Researcher: An isoleucine sits between an alanine and a valine in a strand of our target, the curli assembly protein CsgC from Hyphomicrobiales. What would a nanobody need to recognise this protein?

The target sequence is: MRHAAALLVGLAAACGAGDAVAQDGGAVATPSIAIVPTEAGVQITASAVGLGVAEIEGSVEIDRTGGSGTVTTRQNRTLKLSAGQSQDIARTALSLAKGDRISIRVVLRQGGRVVGKAEVSSGEP

The starting nanobody is: QVQLQESGGGLVQPGGSLRLSCAASGRTSGGPATSWFRQAPGKEREFVATAFWGIDYNFYADSVQGRFTVSRDNAKNTVYLQMNSLKPEDTAVYYCAIGPGWSIGGGYPYWGQGTQVTVSS

Predicted starting complex, target first:
Amino acid sequence: MRHAAALLVGLAAACGAGDAVAQDGGAVATPSIAIVPTEAGVQITASAVGLGVAEIEGSVEIDRTGGSGTVTTRQNRTLKLSAGQSQDIARTALSLAKGDRISIRVVLRQGGRVVGKAEVSSGEP
Amino acid sequence: QVQLQESGGGLVQPGGSLRLSCAASGRTSGGPATSWFRQAPGKEREFVATAFWGIDYNFYADSVQGRFTVSRDNAKNTVYLQMNSLKPEDTAVYYCAIGPGWSIGGGYPYWGQGTQVTVSS
Repeated sequence: MRHAAALLVGLAAACGAGDAVAQDGGAVATPSIAIVPTEAGVQITASAVGLGVAEIEGSVEIDRTGGSGTVTTRQNRTLKLSAGQSQDIARTALSLAKGDRISIRVVLRQGGRVVGKAEVSSGEP
Repeated sequence: QVQLQESGGGLVQPGGSLRLSCAASGRTSGGPATSWFRQAPGKEREFVATAFWGIDYNFYADSVQGRFTVSRDNAKNTVYLQMNSLKPEDTAVYYCAIGPGWSIGGGYPYWGQGTQVTVSS
């Protein structure tokens, strides 16, 4: 059970998740982003964790910007979730060169309504 | 196990700057991610920024991108959060956390005690 810390980590970028829980008597799902270093770059997993039984549409957009320009990927998936169940929206491996930047956006929708967001980006000012 | 100590919090006026430190002890380097989170009164704890060992990339929540910078001092086993252009909504207790594998959505077994940042005129 990952009450305080773990759930809020993935939800921090979609800070409406906590608010959504308060507003509709129960949030339906929570977005999550996992980033794992690899030899050539990173592996990015975008997923959703159910807070109850729900059918949702997960969308993920990843931008990689570097010396060779910008590459954008978009992936969508309909997920049927139960409480505590995690399912991947997308799993993407990226090769990264020094100076490349990544932006990751995950949006969860139910019936067209946004029920969760997670947005993170790499950077050095 | 790993012990984490945050420091550098305080009271600052809007537009000001602070640098937070997260010093780790009891663990050698080996590729974990160190992340900063914050929690304002009455709100859920939220992700702020993370620094990886093993690759030279940092990640930021959109709300702080361009204003906050995370960096590392490997010799001191310390991660810093430089906070510039501070706003009242940045007021929170700031926590650092470290895990053996890093996931923005995953669990962190090691957390610091927190350091208070207050942005007020």

Modeller: Every structure and binding outcome here is a computed prediction, not a measurement. Numbering is sequential along each chain, with no antibody scheme. The starting nanobody, our current lead, has no reliably predicted position on the target.

Researcher: True or false: changing binder isoleucine 104 to lysine, in CDR3, strengthens binding.

Modeller: False; predicted binding gets weaker. A hydrophobic side chain becomes charged, but neither version docks convincingly, so contacts cannot explain the loss.

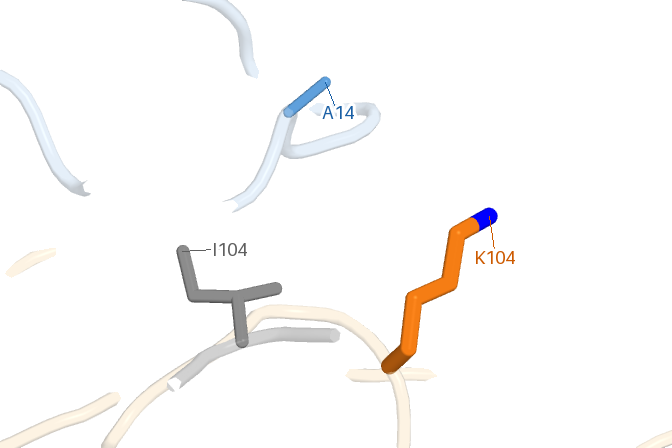
Isoleucine 104 to lysine near target Ala14, with the old binder laid onto the new pose, the old side chain gray, the new one orange and target residues blue. These views use one predicted model apiece and draw its polar contacts as dashes; the text counts only contacts that most of the models share.

Researcher: How do phenylalanine 52 to tyrosine and tyrosine 57 to phenylalanine, together in the binder's CDR2, alter recognition?

Modeller: Predicted recognition is about the same. One ring gains a hydroxyl and the other loses one, while the placement stays uncertain. We keep the current lead.

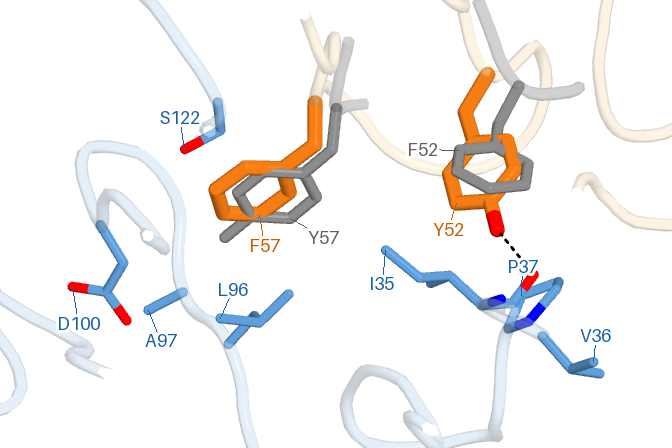
Phenylalanine 52 to tyrosine and tyrosine 57 to phenylalanine, with target Ile35, Pro37, Leu96 and Asp100.

Researcher: With asparagine 58 to threonine and phenylalanine 59 to serine, also in CDR2, is the binder stronger or weaker?

Modeller: Weaker, the prediction says. Losing an aromatic ring may remove useful packing surface, but there is no dependable pose, and the mutations cannot be judged separately.

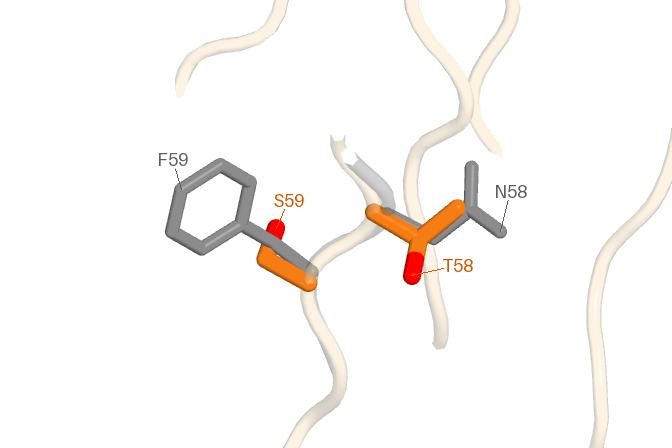
Asparagine 58 to threonine and phenylalanine 59 to serine, with the old binder laid onto the new pose and no target residue close enough to draw.

Researcher: Does tyrosine 108 to valine, in the binder's CDR3, enhance binding?

Modeller: No, modelled binding is essentially unaltered. Neither the large ring nor the small branched side chain gives a settled complex, so the current lead stays.

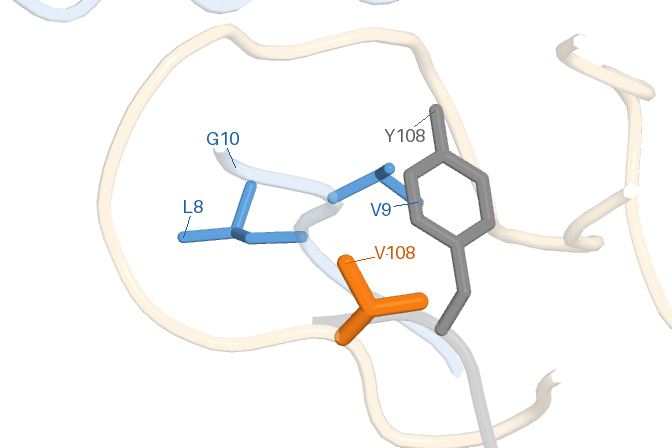
Tyrosine 108 to valine, with target Leu8, Val9 and Gly10.

Researcher: Does the nanobody bind better with its CDR2 tryptophan 53 changed to glutamate?

Modeller: No, it is expected to bind about the same. Replacing a bulky ring with an acid leaves the docking unresolved, and we don't keep it.

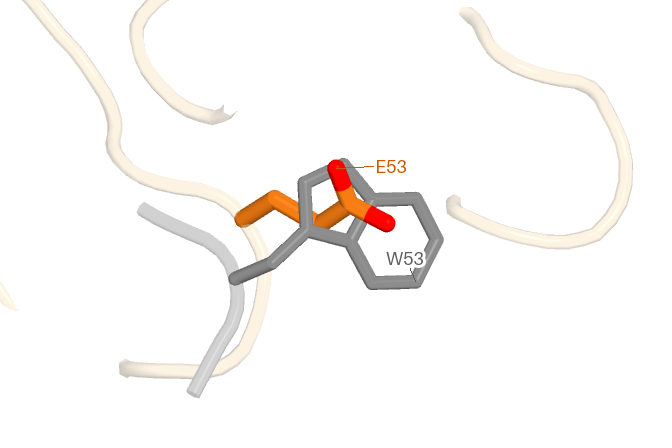
Tryptophan 53 to glutamate, with no target residue close enough to draw.

Researcher: Is binding better after changing binder tyrosine 57 to glutamate, or not?

Modeller: Not. It's predicted to be worse. This position may tolerate charge or loss of its ring poorly, though no trustworthy contacts support that inference.

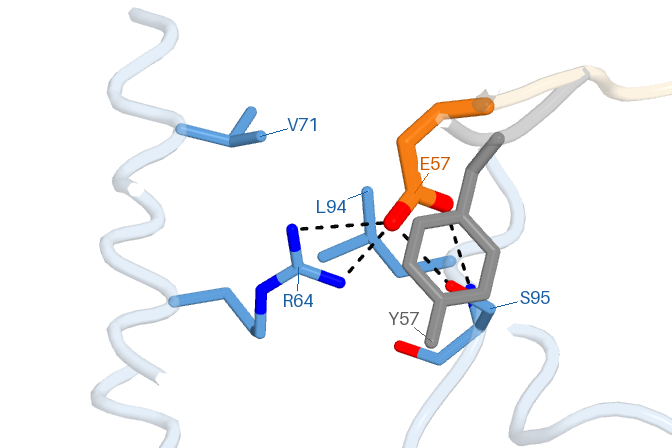
Tyrosine 57 to glutamate, with the old binder laid onto the new pose, near target Arg64, Val71, Leu94 and Ser95.

Researcher: True or false: phenylalanine 59 to threonine in CDR2, with glycine 106 to proline in CDR3, strengthens binding.

Modeller: False; computed binding weakens. The ring at 59 goes again, and proline restricts a flexible backbone. Either could matter, and the pose is too uncertain to tell.

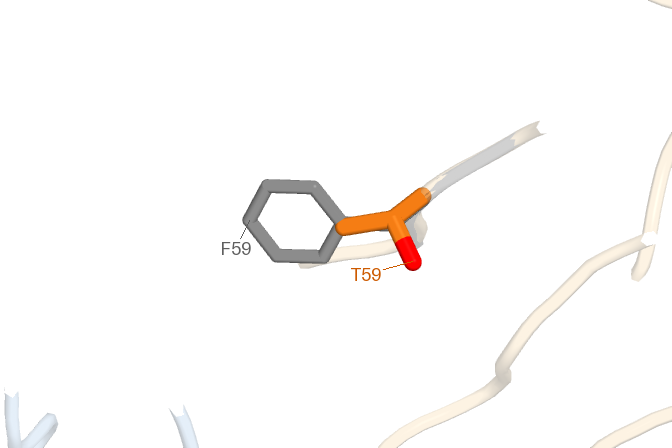
Phenylalanine 59 to threonine, with the old binder laid onto the new pose and no target residue close enough to draw.

Researcher: How does binder phenylalanine 52 to serine alter recognition?

Modeller: Recognition is essentially unchanged in the prediction. The small, polar Ser52 finds no consistent partner on the target, and the current lead stands.

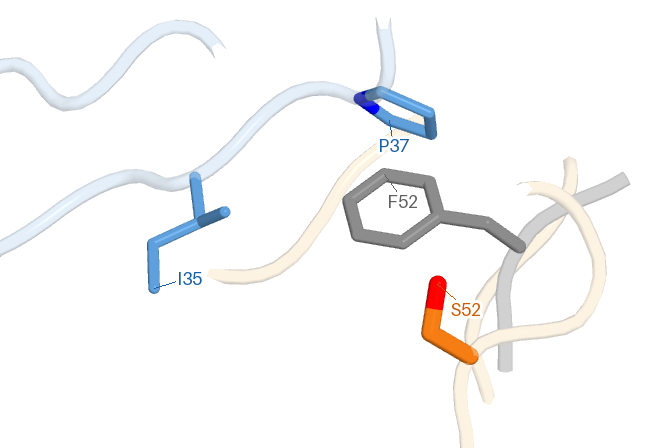
Phenylalanine 52 to serine, with target Ile35 and Pro37.

Researcher: Do serine 103 to tryptophan and glycine 106 to serine, both in CDR3, make a stronger binder or a weaker one?

Modeller: A weaker one, as modelled. Both add bulk to the loop, but with no clear binding position, the cause stays open.

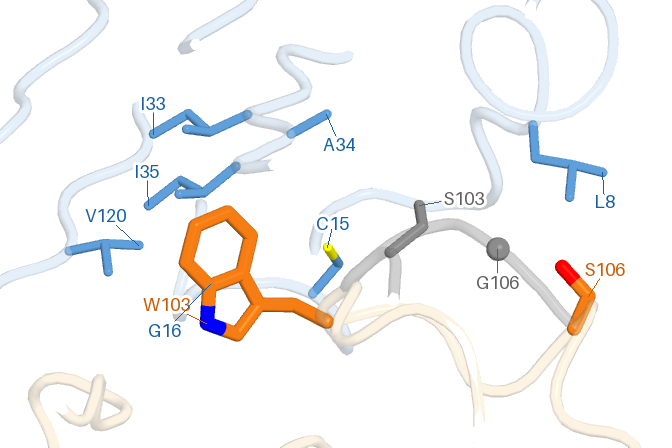
Serine 103 to tryptophan and glycine 106 to serine, with the old binder laid onto the new pose, near target Ile33, Ala34, Ile35 and Val120.

Researcher: Does tryptophan 102 to threonine, with isoleucine 104 to leucine in the same loop, enhance binding?

Modeller: No, the pair reduces predicted binding. It removes a large hydrophobic surface and reshapes another, without a reliable pose to explain the result. The starting nanobody remains the current lead.

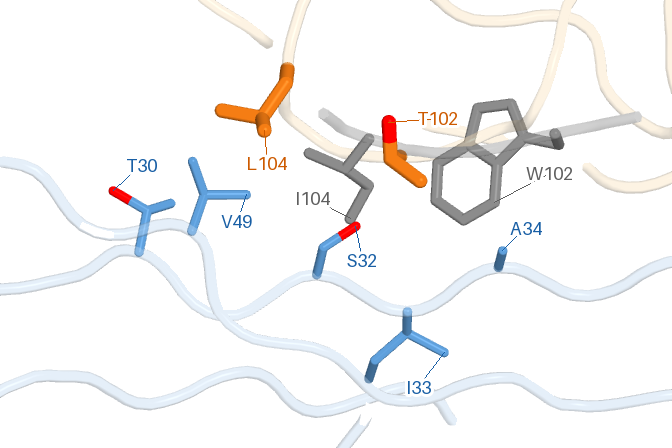
Tryptophan 102 to threonine and isoleucine 104 to leucine, with the old binder laid onto the new pose, near target Ser32, Ile33 and Ala34.

Researcher: Does the nanobody bind better with tyrosine 57 to phenylalanine alone?

Modeller: Yes, it is predicted to bind better, and this becomes the current lead. Where Tyr57 had no definite placement, Phe57 rests against target Leu96, Asp100, Ile102 and Ser122. That partly hydrophobic patch plausibly prefers a ring without a hydroxyl to bury, which also fits the poorer result with glutamate. The same mutation brought no gain alongside Tyr52, so that partner may have offset it.

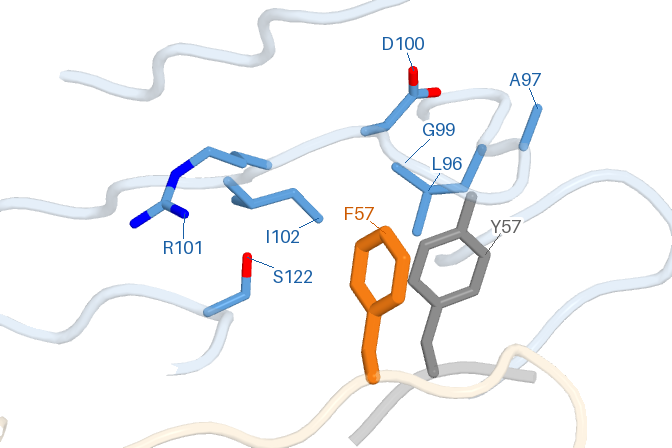
Tyrosine 57 to phenylalanine, with target Leu96, Ala97, Asp100, Ile102 and Ser122.

Researcher: Is binding better after glycine 106 to lysine, in the binder's CDR3, or not?

Modeller: Not; the prediction is worse. Gly106 brushes target Ala12 and Cys15, whereas the lysine variant loses its defined pose. The loop may need glycine's small size or flexibility, consistent with the earlier paired mutations there. We keep glycine.

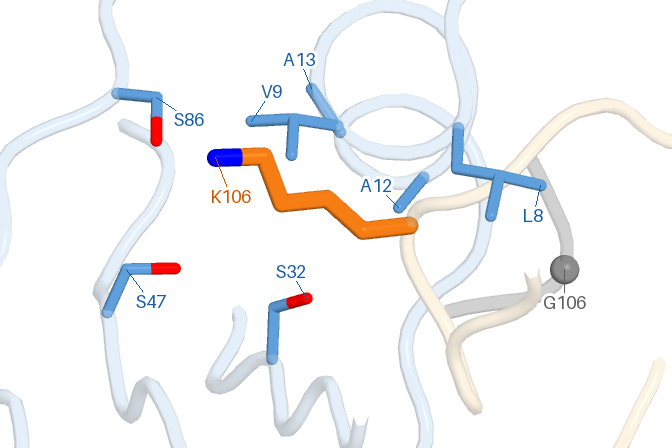
Glycine 106 to lysine, with the variant laid onto the earlier design's pose, near target Leu8, Val9, Ala12 and Ala13.

Researcher: True or false: changing its neighbour, glycine 107, to asparagine strengthens binding.

Modeller: False; expected binding is essentially unchanged. Gly107 grazes target Leu8, Leu11 and Ala12, while Asn107 grazes only Leu11. The binder shifts, and its Ile104 leaves target Ala17. These contacts seem to contribute little, and the current lead stays.

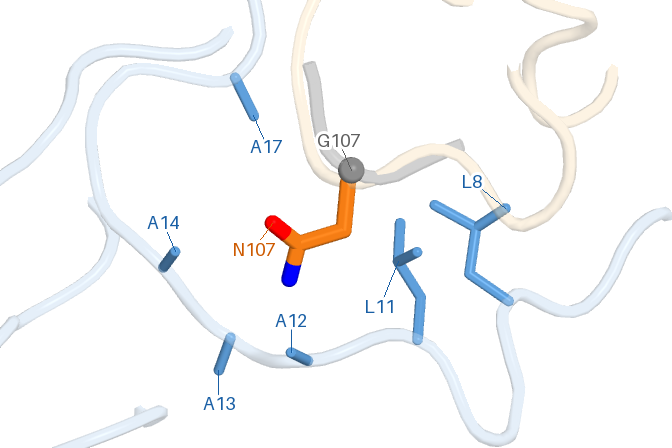
Glycine 107 to asparagine, with the old binder laid onto the new pose, near target Leu8, Leu11, Ala12 and Ala17.

Researcher: How do proline 32 to leucine in CDR1 and tryptophan 102 to leucine in CDR3 alter recognition?

Modeller: Predicted recognition improves greatly, and both enter the current lead. Binder Pro32 had no lasting contact, while Leu32 leans on target Pro37. Binder Trp102 lay against target Ile33, Ile35 and Val120. Of those, Leu102 keeps only Ile35, along with their backbone hydrogen bond.

The pose shifts too. Binder Ile104 now reaches target Val120, and its backbone hydrogen-bonds to target Ser32. Binder Phe57 trades target Ser122 for Ala97, and binder Ser103 leaves target Ala34. A smaller hydrophobic residue at 102 may let CDR3 sit better along the strand, but this round cannot divide the credit between the mutations.

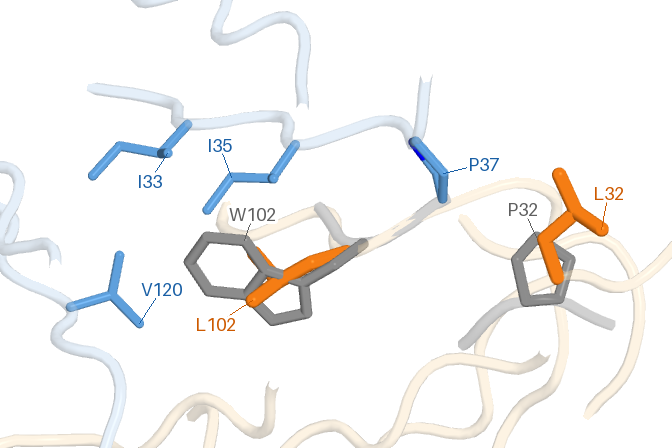
Proline 32 to leucine and tryptophan 102 to leucine, with target Ile33, Ile35, Pro37 and Val120.

Researcher: With isoleucine 104 to threonine, is the binder stronger or weaker than the current lead?

Modeller: Stronger, by prediction, so we keep it. Thr104 gives up isoleucine's contacts with target Val120 and Ser32 but retains the backbone pairing with target Ile33. It also nestles against Ile33 and hydrogen-bonds to that residue's backbone through its hydroxyl. Elsewhere, the backbone of binder Gly105 bonds to target Ser32, binder Asp62 pairs backbones with target Glu119, and binder Leu32 leaves Pro37.

Threonine probably suits this strand edge because it keeps isoleucine's branched shape and adds a short polar group, a combination lysine and leucine lack.

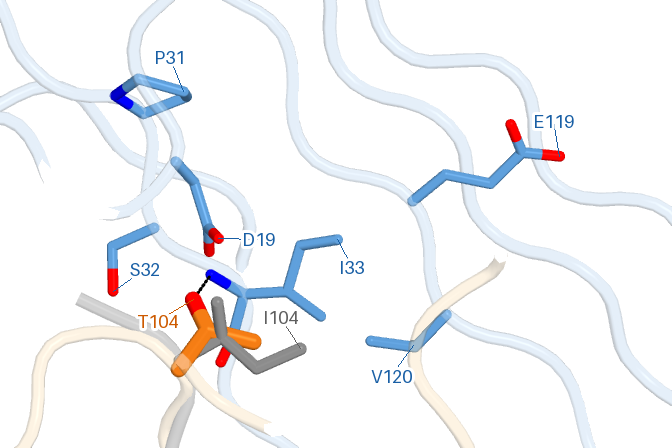
Isoleucine 104 to threonine, with target Ser32, Ile33, Glu119 and Val120.

Researcher: Which design is best overall?

Modeller: The one carrying Leu32, Phe57, Leu102 and Thr104. It is predicted to bind far better than the start, with a confidently modelled interface.

Its sequence is: QVQLQESGGGLVQPGGSLRLSCAASGRTSGGLATSWFRQAPGKEREFVATAFWGIDFNFYADSVQGRFTVSRDNAKNTVYLQMNSLKPEDTAVYYCAIGPGLSTGGGYPYWGQGTQVTVSS

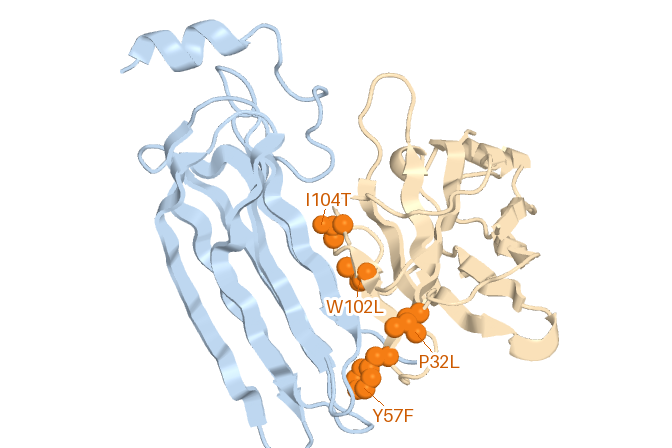
The final complex, with the target pale blue, the binder pale orange and the side chains that differ from the start as orange spheres.

Researcher: What does this target want from a binder?

Modeller: The predictions favor backbone hydrogen bonds along two target segments, supported by hydrophobic packing. On one, binder Leu102 and Thr104 pair with target Ile35 and Ile33, suggesting a medium hydrophobic side chain at 102 and a small hydroxyl-bearing one at 104. On the other, binder Asn58, Tyr60 and Asp62 pair with target Gly123, Ser121 and Glu119, although that last pairing brings like charges close.

The favored design covers the hydrophobic surfaces with rings: binder Phe57 on target Leu96 and Ala97, Phe59 on Ile35 and Ile102, Phe52 on Ile35 and Pro37, and Phe47 on Val120. Of these, only position 57 has a single mutation showing a preference.

The predictions argue against glutamate at binder position 57 and lysine at 104 or 106. More tentatively, since the evidence comes from paired mutations, they also disfavor replacing Phe59 with a small polar residue.